# Side-chain edits in a minibinder against a Mycena DUF6699 protein

The target was a DUF6699 domain-containing protein from Mycena.

Target sequence: MMQPAVTPAATRMRLMHPRLPWYVDVKRIQNTHGITLYDVLYALFEELDRPIAGRDFWNEELGRKDRDSLTQAFKERCRMNGRAGEKTEMMKGVKRVDFLGADCVFVGLVRRNGMWEIKTTNEH

Starting binder sequence: MSRRERAERRARRVVEELRRRGFLSPSFARRVYDRLVRYISRISPADAEAAERLVDDAIRRGRVSPKLAMLLFSLLAAARR

The two are predicted to dock like this:
């Protein structure tokens, strides 16, 4: 059974993360009273798997260190696929998830000014 | 079957499927497995099954990576009481 993502149940959720320049808007995809944890997972999975545009990579708000970190996260993600899969994944380009860098273990959701902040920590 | 044993079985299935489909390097398989065991052991069997179905669907579409799979299960683990 699908539990509500937050208490009390919400009919609309907009997620944000300090490292992501995009919001993630969660839609109810189940016929339920409110947004469920499944709806959040589905939205995150779909949005974080999306490739970025050049303007996202060359955004004025990203410094050189930010772009280096993004590139390293991208390369590491691709290497996890193995030698054959690495090339295929690299051809897909940088994805939104790569903006999280090493800070990609979810630890919770926190209410922030009408939105929900995705809290993450590193893989260590 | 214990909670840990169920988590190990589910983690093995996910890792084996990722490996079979060419989405996971043998050199990373143990690390991914260990993290999935940790996350899955903290979530309900129903939630783990639902998450596995989401991962399986994404694998069929060629859109899953080990990183996204681990992120998905980490969110479910974080939602535990």
């Amino acid at each position: 059974m699908m539990q509500p993502a937050v208490t009390p149940a919400a009919t609309r959720m907009r997620l944000m993360h300090p490292r992501l320049p995009w919001y993630v808007d969660v839609k109810r995809i189940q016929n339920t009273h409110g947004i469920t944890l499944y709806d959040v997972l589905y939205a995150l999975f779909e949005e974080l798997d999306r490739p970025i545009a050049g303007r996202d990579f060359w955004n004025e708000e990203l410094g050189r260190k930010d772009r280096d970190s993004l590139t390293q996260a991208f390369k590491e993600r691709c290497r996890m696929n193995g030698r054959a899969g690495e090339k295929t994944e690299m051809m897909k380009g940088v994805k939104r998830v790569d903006f999280l860098g090493a800070d990609c273990v979810f630890v919770g959701l926190v209410r922030r000014n009408g939105m929900w902040e995705i809290k993450t920590t590193n893989e260590h | 079957m214990s909670r840990r044993e169920r988590a190990e079985r589910r983690a093995r299935r996910v890792v084996e499927e990722l490996r079979r489909r060419g989405f996971l390097s043998p050199s990373f398989a143990r690390r991914v497995y260990d993290r999935l065991v940790r996350y899955i052991s903290r979530i309900s069997p129903a939630d783990a099954e639902a998450a596995e179905r989401l991962v399986d669907d994404a694998i069929r579409r060629g859109r899953v990576s080990p990183k996204l799979a681990m992120l998905l299960f980490s969110l479910l683990a974080a939602a535990r009481r």

All structures and binding changes described here were computed predictions, and none was measured.

## The loop after helix 1 and the face of helix 4

Design 1 made the edit S25P in a loop of the starting binder, where S25 shared a main-chain hydrogen bond with target M80. With S25P, the complex was predicted to be far less stable. The variant could not be placed reliably on the target. Proline restricts the backbone and lacks an amide hydrogen, and either property could have disturbed this bond.

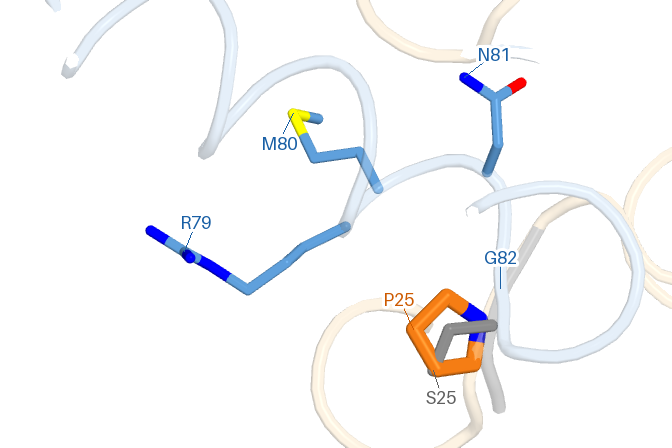
S25P near target R79, M80, N81 and G82, with the old side chain gray, the new one orange and target residues blue. The close-ups each come from a single predicted structure, whose polar contacts are dashed; only those that persist from model to model count as bonds in the text.

Design 2 combined V64L+L71F+L72R. Binder V64, in the loop before helix 4, lay against target F45. On the helix itself, L71 touched target C104 and F106, and L72 touched target L41 and F45. Judged against the current lead, still the starting sequence, the modelled hold was much looser. No dependable binding geometry emerged. Burying arginine among nonpolar residues was a plausible cause, although no edit was tested alone.

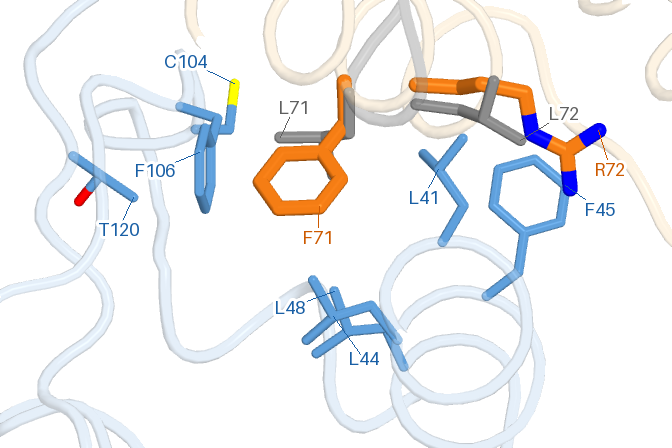
L71F and L72R among target L41, L44, F45, L48, C104 and F106.

Design 3 introduced S25Q+A46W+P66W. Binder S25 and P66 both met target M80, while A46 in helix 3 had no consistent partner. The computed interaction lost much of the current lead's strength, and the binder's position became uncertain. Tryptophan at 66 may have crowded target M80, but the effect could not be assigned to one edit.

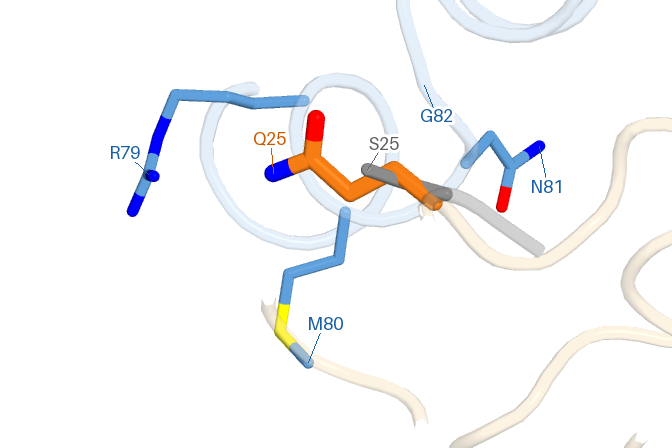
S25Q beside target R79, M80, N81 and G82.

## Helix 3 and the edges of the interface

Design 4 made the edit L54I in helix 3, where leucine rested on target Y42. Versus the current lead, the variant was predicted to be about an equally good binder, and it was not kept. Isoleucine touched target Y38 instead, and binder A50 reached target M1. One aromatic neighbor had apparently stood in for another.

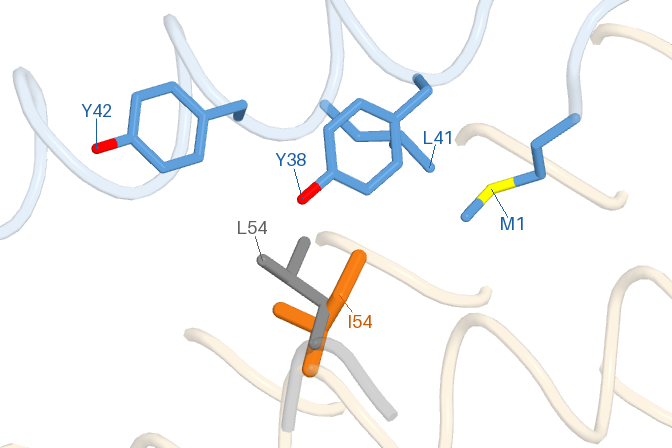
L54I with target M1, Y38, L41 and Y42.

Design 5 combined F23A+R35A+K67V. Binder loop residue F23 only grazed target M80 and N81, and R35 in helix 2 formed a salt bridge and a hydrogen bond with target E123. Binder K67 in helix 4 lay along target R77, V97 and C104 and bonded to the backbone of target G101. With these edits, predicted binding appeared essentially unaffected, and the lead stayed.

Binder A23 remained marginal, A35 lost its partner, V67 kept only target R77 and C104, and A50 gained target M1. The lost polar bonds seemed dispensable, perhaps because water competes for such groups, though the edits could have offset one another.

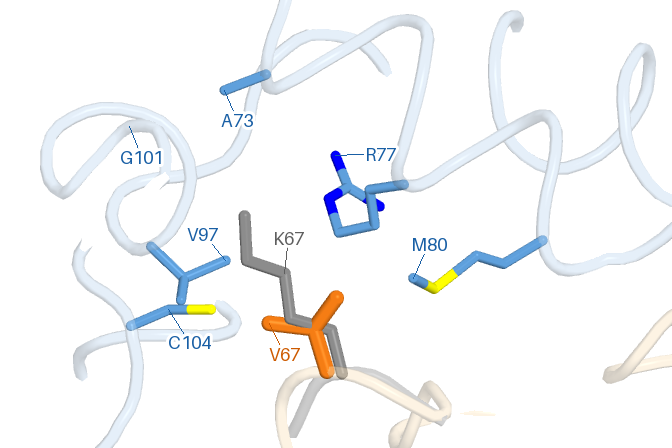
K67V near target R77, V97, G101 and C104.

## Helix 4 along the target's helices and strand

Design 6 made the edit A79G near the end of helix 4, where alanine touched target L37. With glycine there, the complex was expected to be far less stable. No trustworthy placement was obtained. Glycine removes the contacting methyl group and favors helices less, so both packing and helix stability may have suffered.

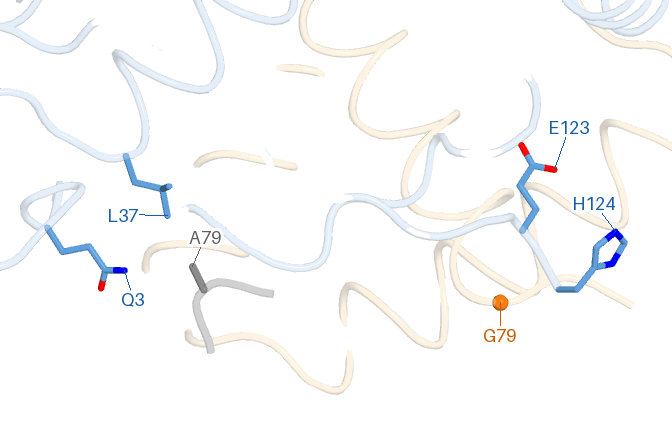
A79G, laid onto the earlier design's pose, with target Q3, L37, E123 and H124.

Design 7 introduced S74I. This helix 4 serine formed a hydrogen bond with the backbone of F106, in a target strand. Against the current lead, the variant's predicted hold was much looser, and its orientation was unresolved. Isoleucine has no hydroxyl to satisfy the strand's backbone, and its branched side chain probably needed more room.

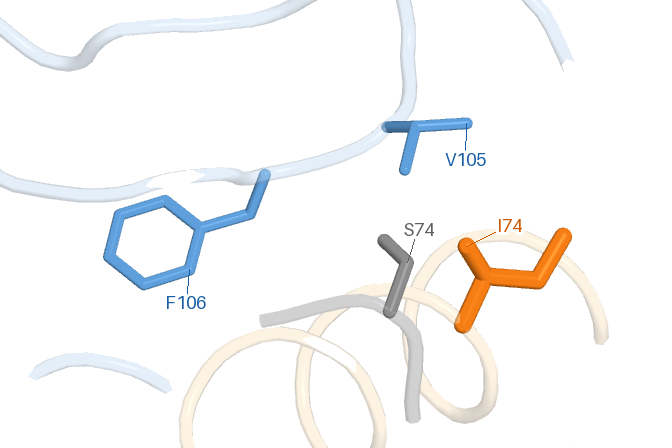
S74I beside target V105 and F106.

Design 8 made the edit S74Y, replacing the same partner of the target F106 backbone. The modelled interaction fell far below the strength of the current lead. Again no reliable complex was found. Tyrosine carries a hydroxyl, but at the far end of a ring, which suggested that the site needed a polar group on a short side chain.

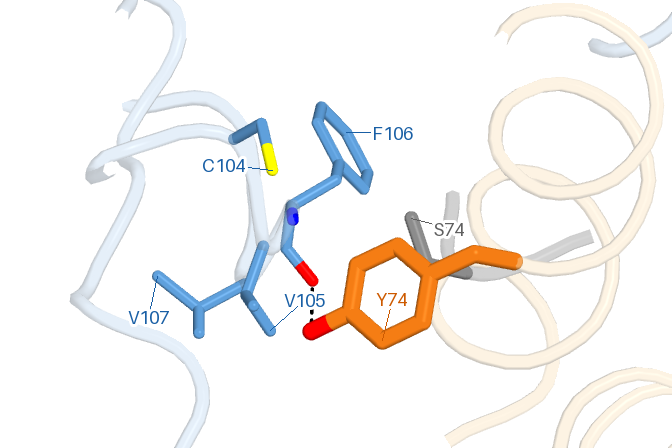
S74Y beside target C104, V105, F106 and V107.

## Charges facing target D49 and E123

Design 9 introduced L68E in helix 4, where leucine packed against target F45, D49 and V97. Versus the current lead, this variant was predicted to be a much weaker binder. It had no well-defined position on the target. Glutamate would have put a negative charge between nonpolar side chains and next to an aspartate, probably incurring both burial and repulsion costs.

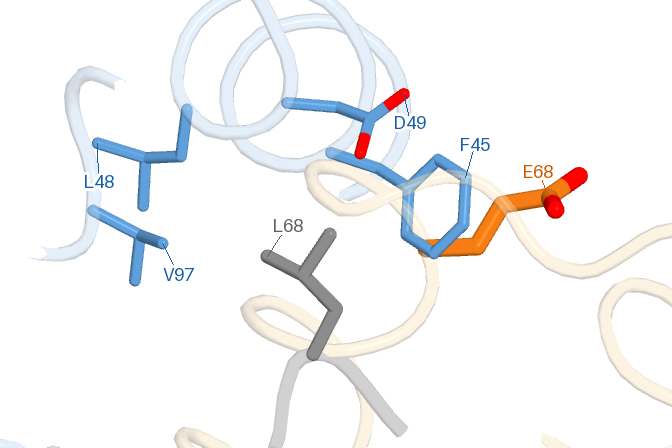
L68E, laid onto the earlier design's pose, with target F45, L48, D49 and V97.

Design 10 made the edit R35E, replacing the helix 2 arginine that paired with target E123. In its presence, computed binding appeared greatly diminished, and the arrangement of the complex was uncertain. Because alanine had been tolerated here within design 5, repulsion from target E123 was a likelier explanation than loss of the salt bridge alone.

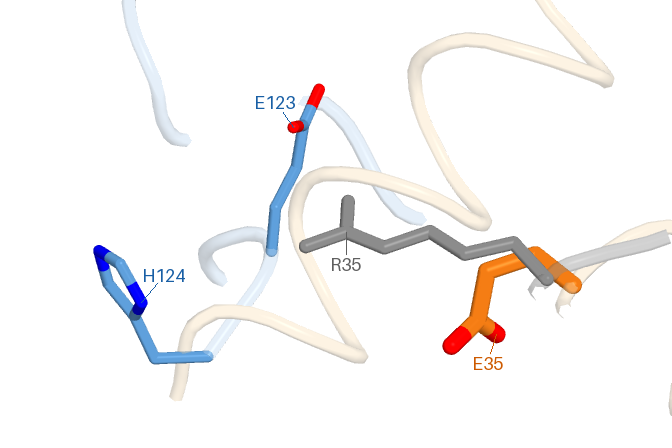
R35E, laid onto the earlier design's pose, facing target E123 and H124.

## The target's N-terminus and the surface around L37 and L41

Design 11 introduced D47N in helix 3, where aspartate made only glancing contact with target M1 and Q3. With D47N, the complex was predicted to be more stable, and this variant became the current lead. Asparagine packed against target M1 and hydrogen-bonded to its backbone, while binder A50 also reached that methionine. A neutral amide can donate a hydrogen bond and is easier to bury than a carboxylate, which may explain the gain.

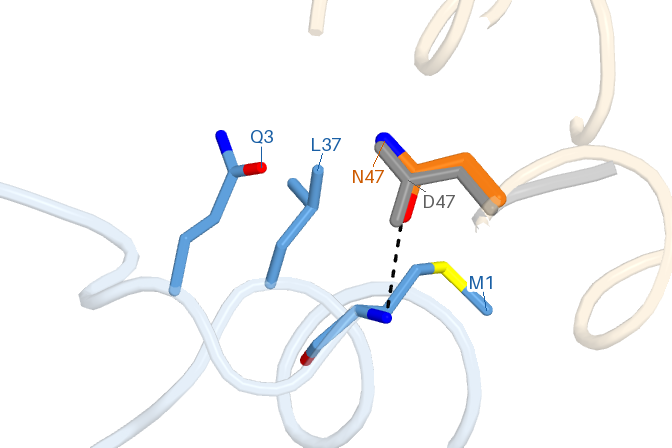
D47N near target M1, Q3 and L37.

Design 12 added L75F to the D47N lead, at a helix 4 leucine that touched target L41 and F106. The modelled hold on the target was firmer than the current lead's, and the edit was carried forward. Phenylalanine kept both partners and added target L37, V40, L44 and L109. Binder L54 shifted from target Y38 to L41, and binder K67 picked up target R77. The ring seemed to fill a hydrophobic pocket that leucine had only partly occupied.

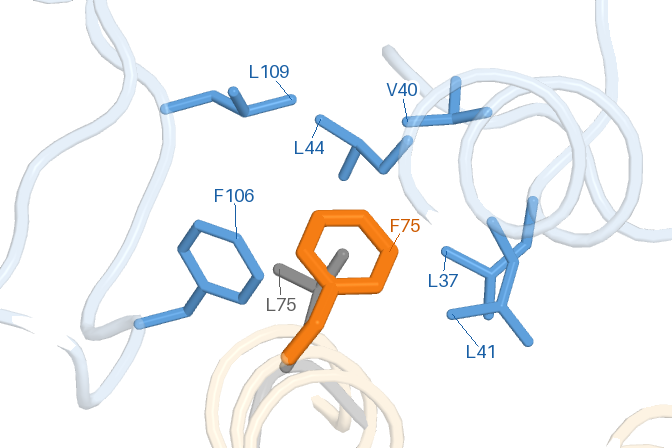
L75F among target L37, V40, L41, L44, F106 and L109.

Design 13 made the edit L76A at the next helix 4 position, where leucine contacted target M1, L37 and L41. The predicted interaction gained greatly in strength over the current lead, and this variant replaced it.

Alanine itself scarcely reached target L37 and L41, but helix 3 changed partners. Binder N47 and A50 stopped packing against target M1, N47 met target L37, and both A50 and binder L54 met target Y38. Removing bulk may have let the binder settle better against this target helix, with alanine preserving its own helical structure.

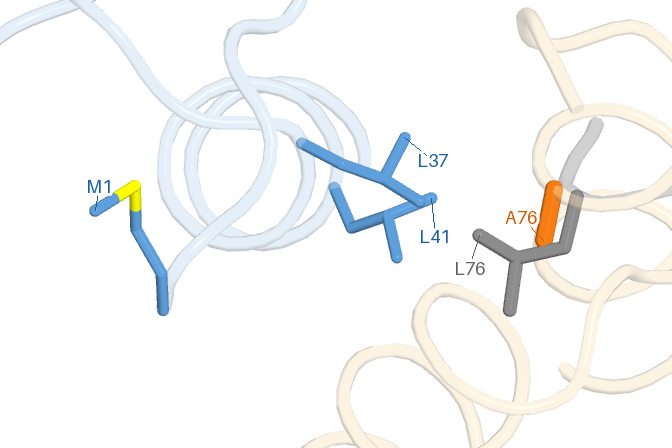
L76A with target M1, L37 and L41.

## Helix 1 and sites across the binding face

Design 14 introduced E17R in helix 1, where glutamate had no persistent contact with the target. Versus the current lead, D47N+L75F+L76A, the variant was predicted to be the weaker binder and was dropped. Arginine also made no lasting contact. Elsewhere, binder N47, R61 and L68 gained target Q3, E46 and L48, respectively, and binder A50 lost target Y38. These shifts did not explain the result, though more positive charge on an arginine-rich helix may have strained the fold.

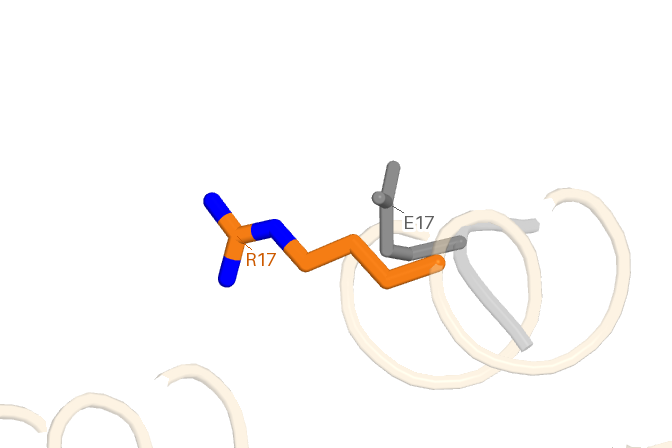
E17R, with no target residue close enough to be drawn.

Design 15 applied S74I to the current lead, in which the serine still bonded to the backbone of target F106. With this edit, predicted binding appeared sharply diminished, and no credible placement was found. The intervening edits had apparently not relaxed the need for a small polar residue beside the strand.

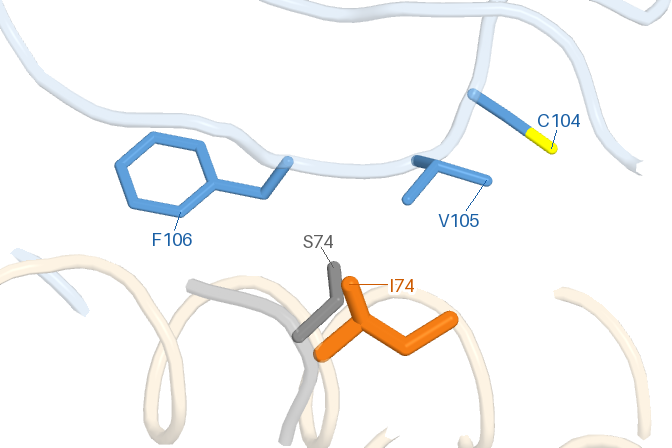
S74I next to target C104, V105 and F106.

Design 16 combined F23R+A50F+L71F. Binder loop residue F23 brushed target M80 and N81, A50 in helix 3 touched target Y38, and L71 in helix 4 touched target C104 and F106. With these edits, the complex was expected to be more stable than the current lead's, and all were kept.

Binder R23 formed a salt bridge with target E89, though near the like charge of target K92. Binder F50 spanned target M1, M2 and Y38, and F71 added target L44, L48 and L100 to its partners. Binder N47 returned from target L37 to M1, and L54 gained target F45, while binder L68 lost target V97 and F75 lost target L109. Fuller hydrophobic packing probably helped, but no single edit could be credited. The tolerance of F71 here pointed toward L72R or V64L as the problem in design 2.

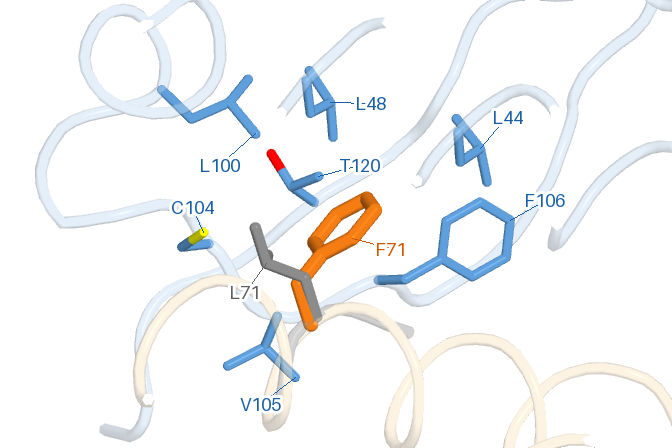
L71F among target L44, L48, L100, C104 and F106.

## The whole interface

Design 16 was the best overall, carrying F23R+D47N+A50F+L71F+L75F+L76A. Its interface was modelled with confidence, and it was predicted to bind far better than the starting design.

Final binder sequence: MSRRERAERRARRVVEELRRRGRLSPSFARRVYDRLVRYISRISPANAEFAERLVDDAIRRGRVSPKLAMFLFSFAAAARR

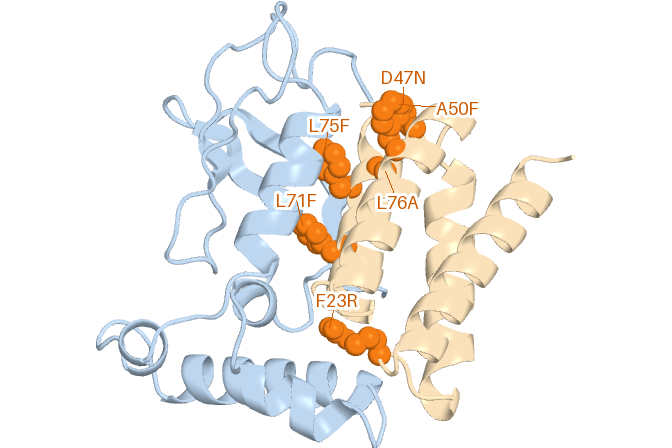
The final complex, with the target pale blue, the binder pale orange and side chains that differ from the start as orange spheres.

The predictions favored a nonpolar helix 4 face over target L37, L41, L44, F45, L48 and F106. This meant leucine at binder positions 68 and 72, phenylalanine at 75 and alanine at 76 and 79. Position 74 favored a small hydrogen-bonding serine against the target F106 backbone. On helix 3, the preferences were a neutral amide at 47 and leucine or isoleucine at 54. Phenylalanines at binder positions 50 and 71 and arginine at 23 were supported only as a group.

Around this core, the best model kept binder S25 bonded to target M80 and binder R63 paired with target E46 and D49, while the polar bonds of binder R35 and K67 appeared less essential. The predictions disfavored acidic residues at binder positions 35 and 68, bulk at 74 and 76, proline at 25, glycine at 79, arginine at 17 and, less certainly, arginine at 72.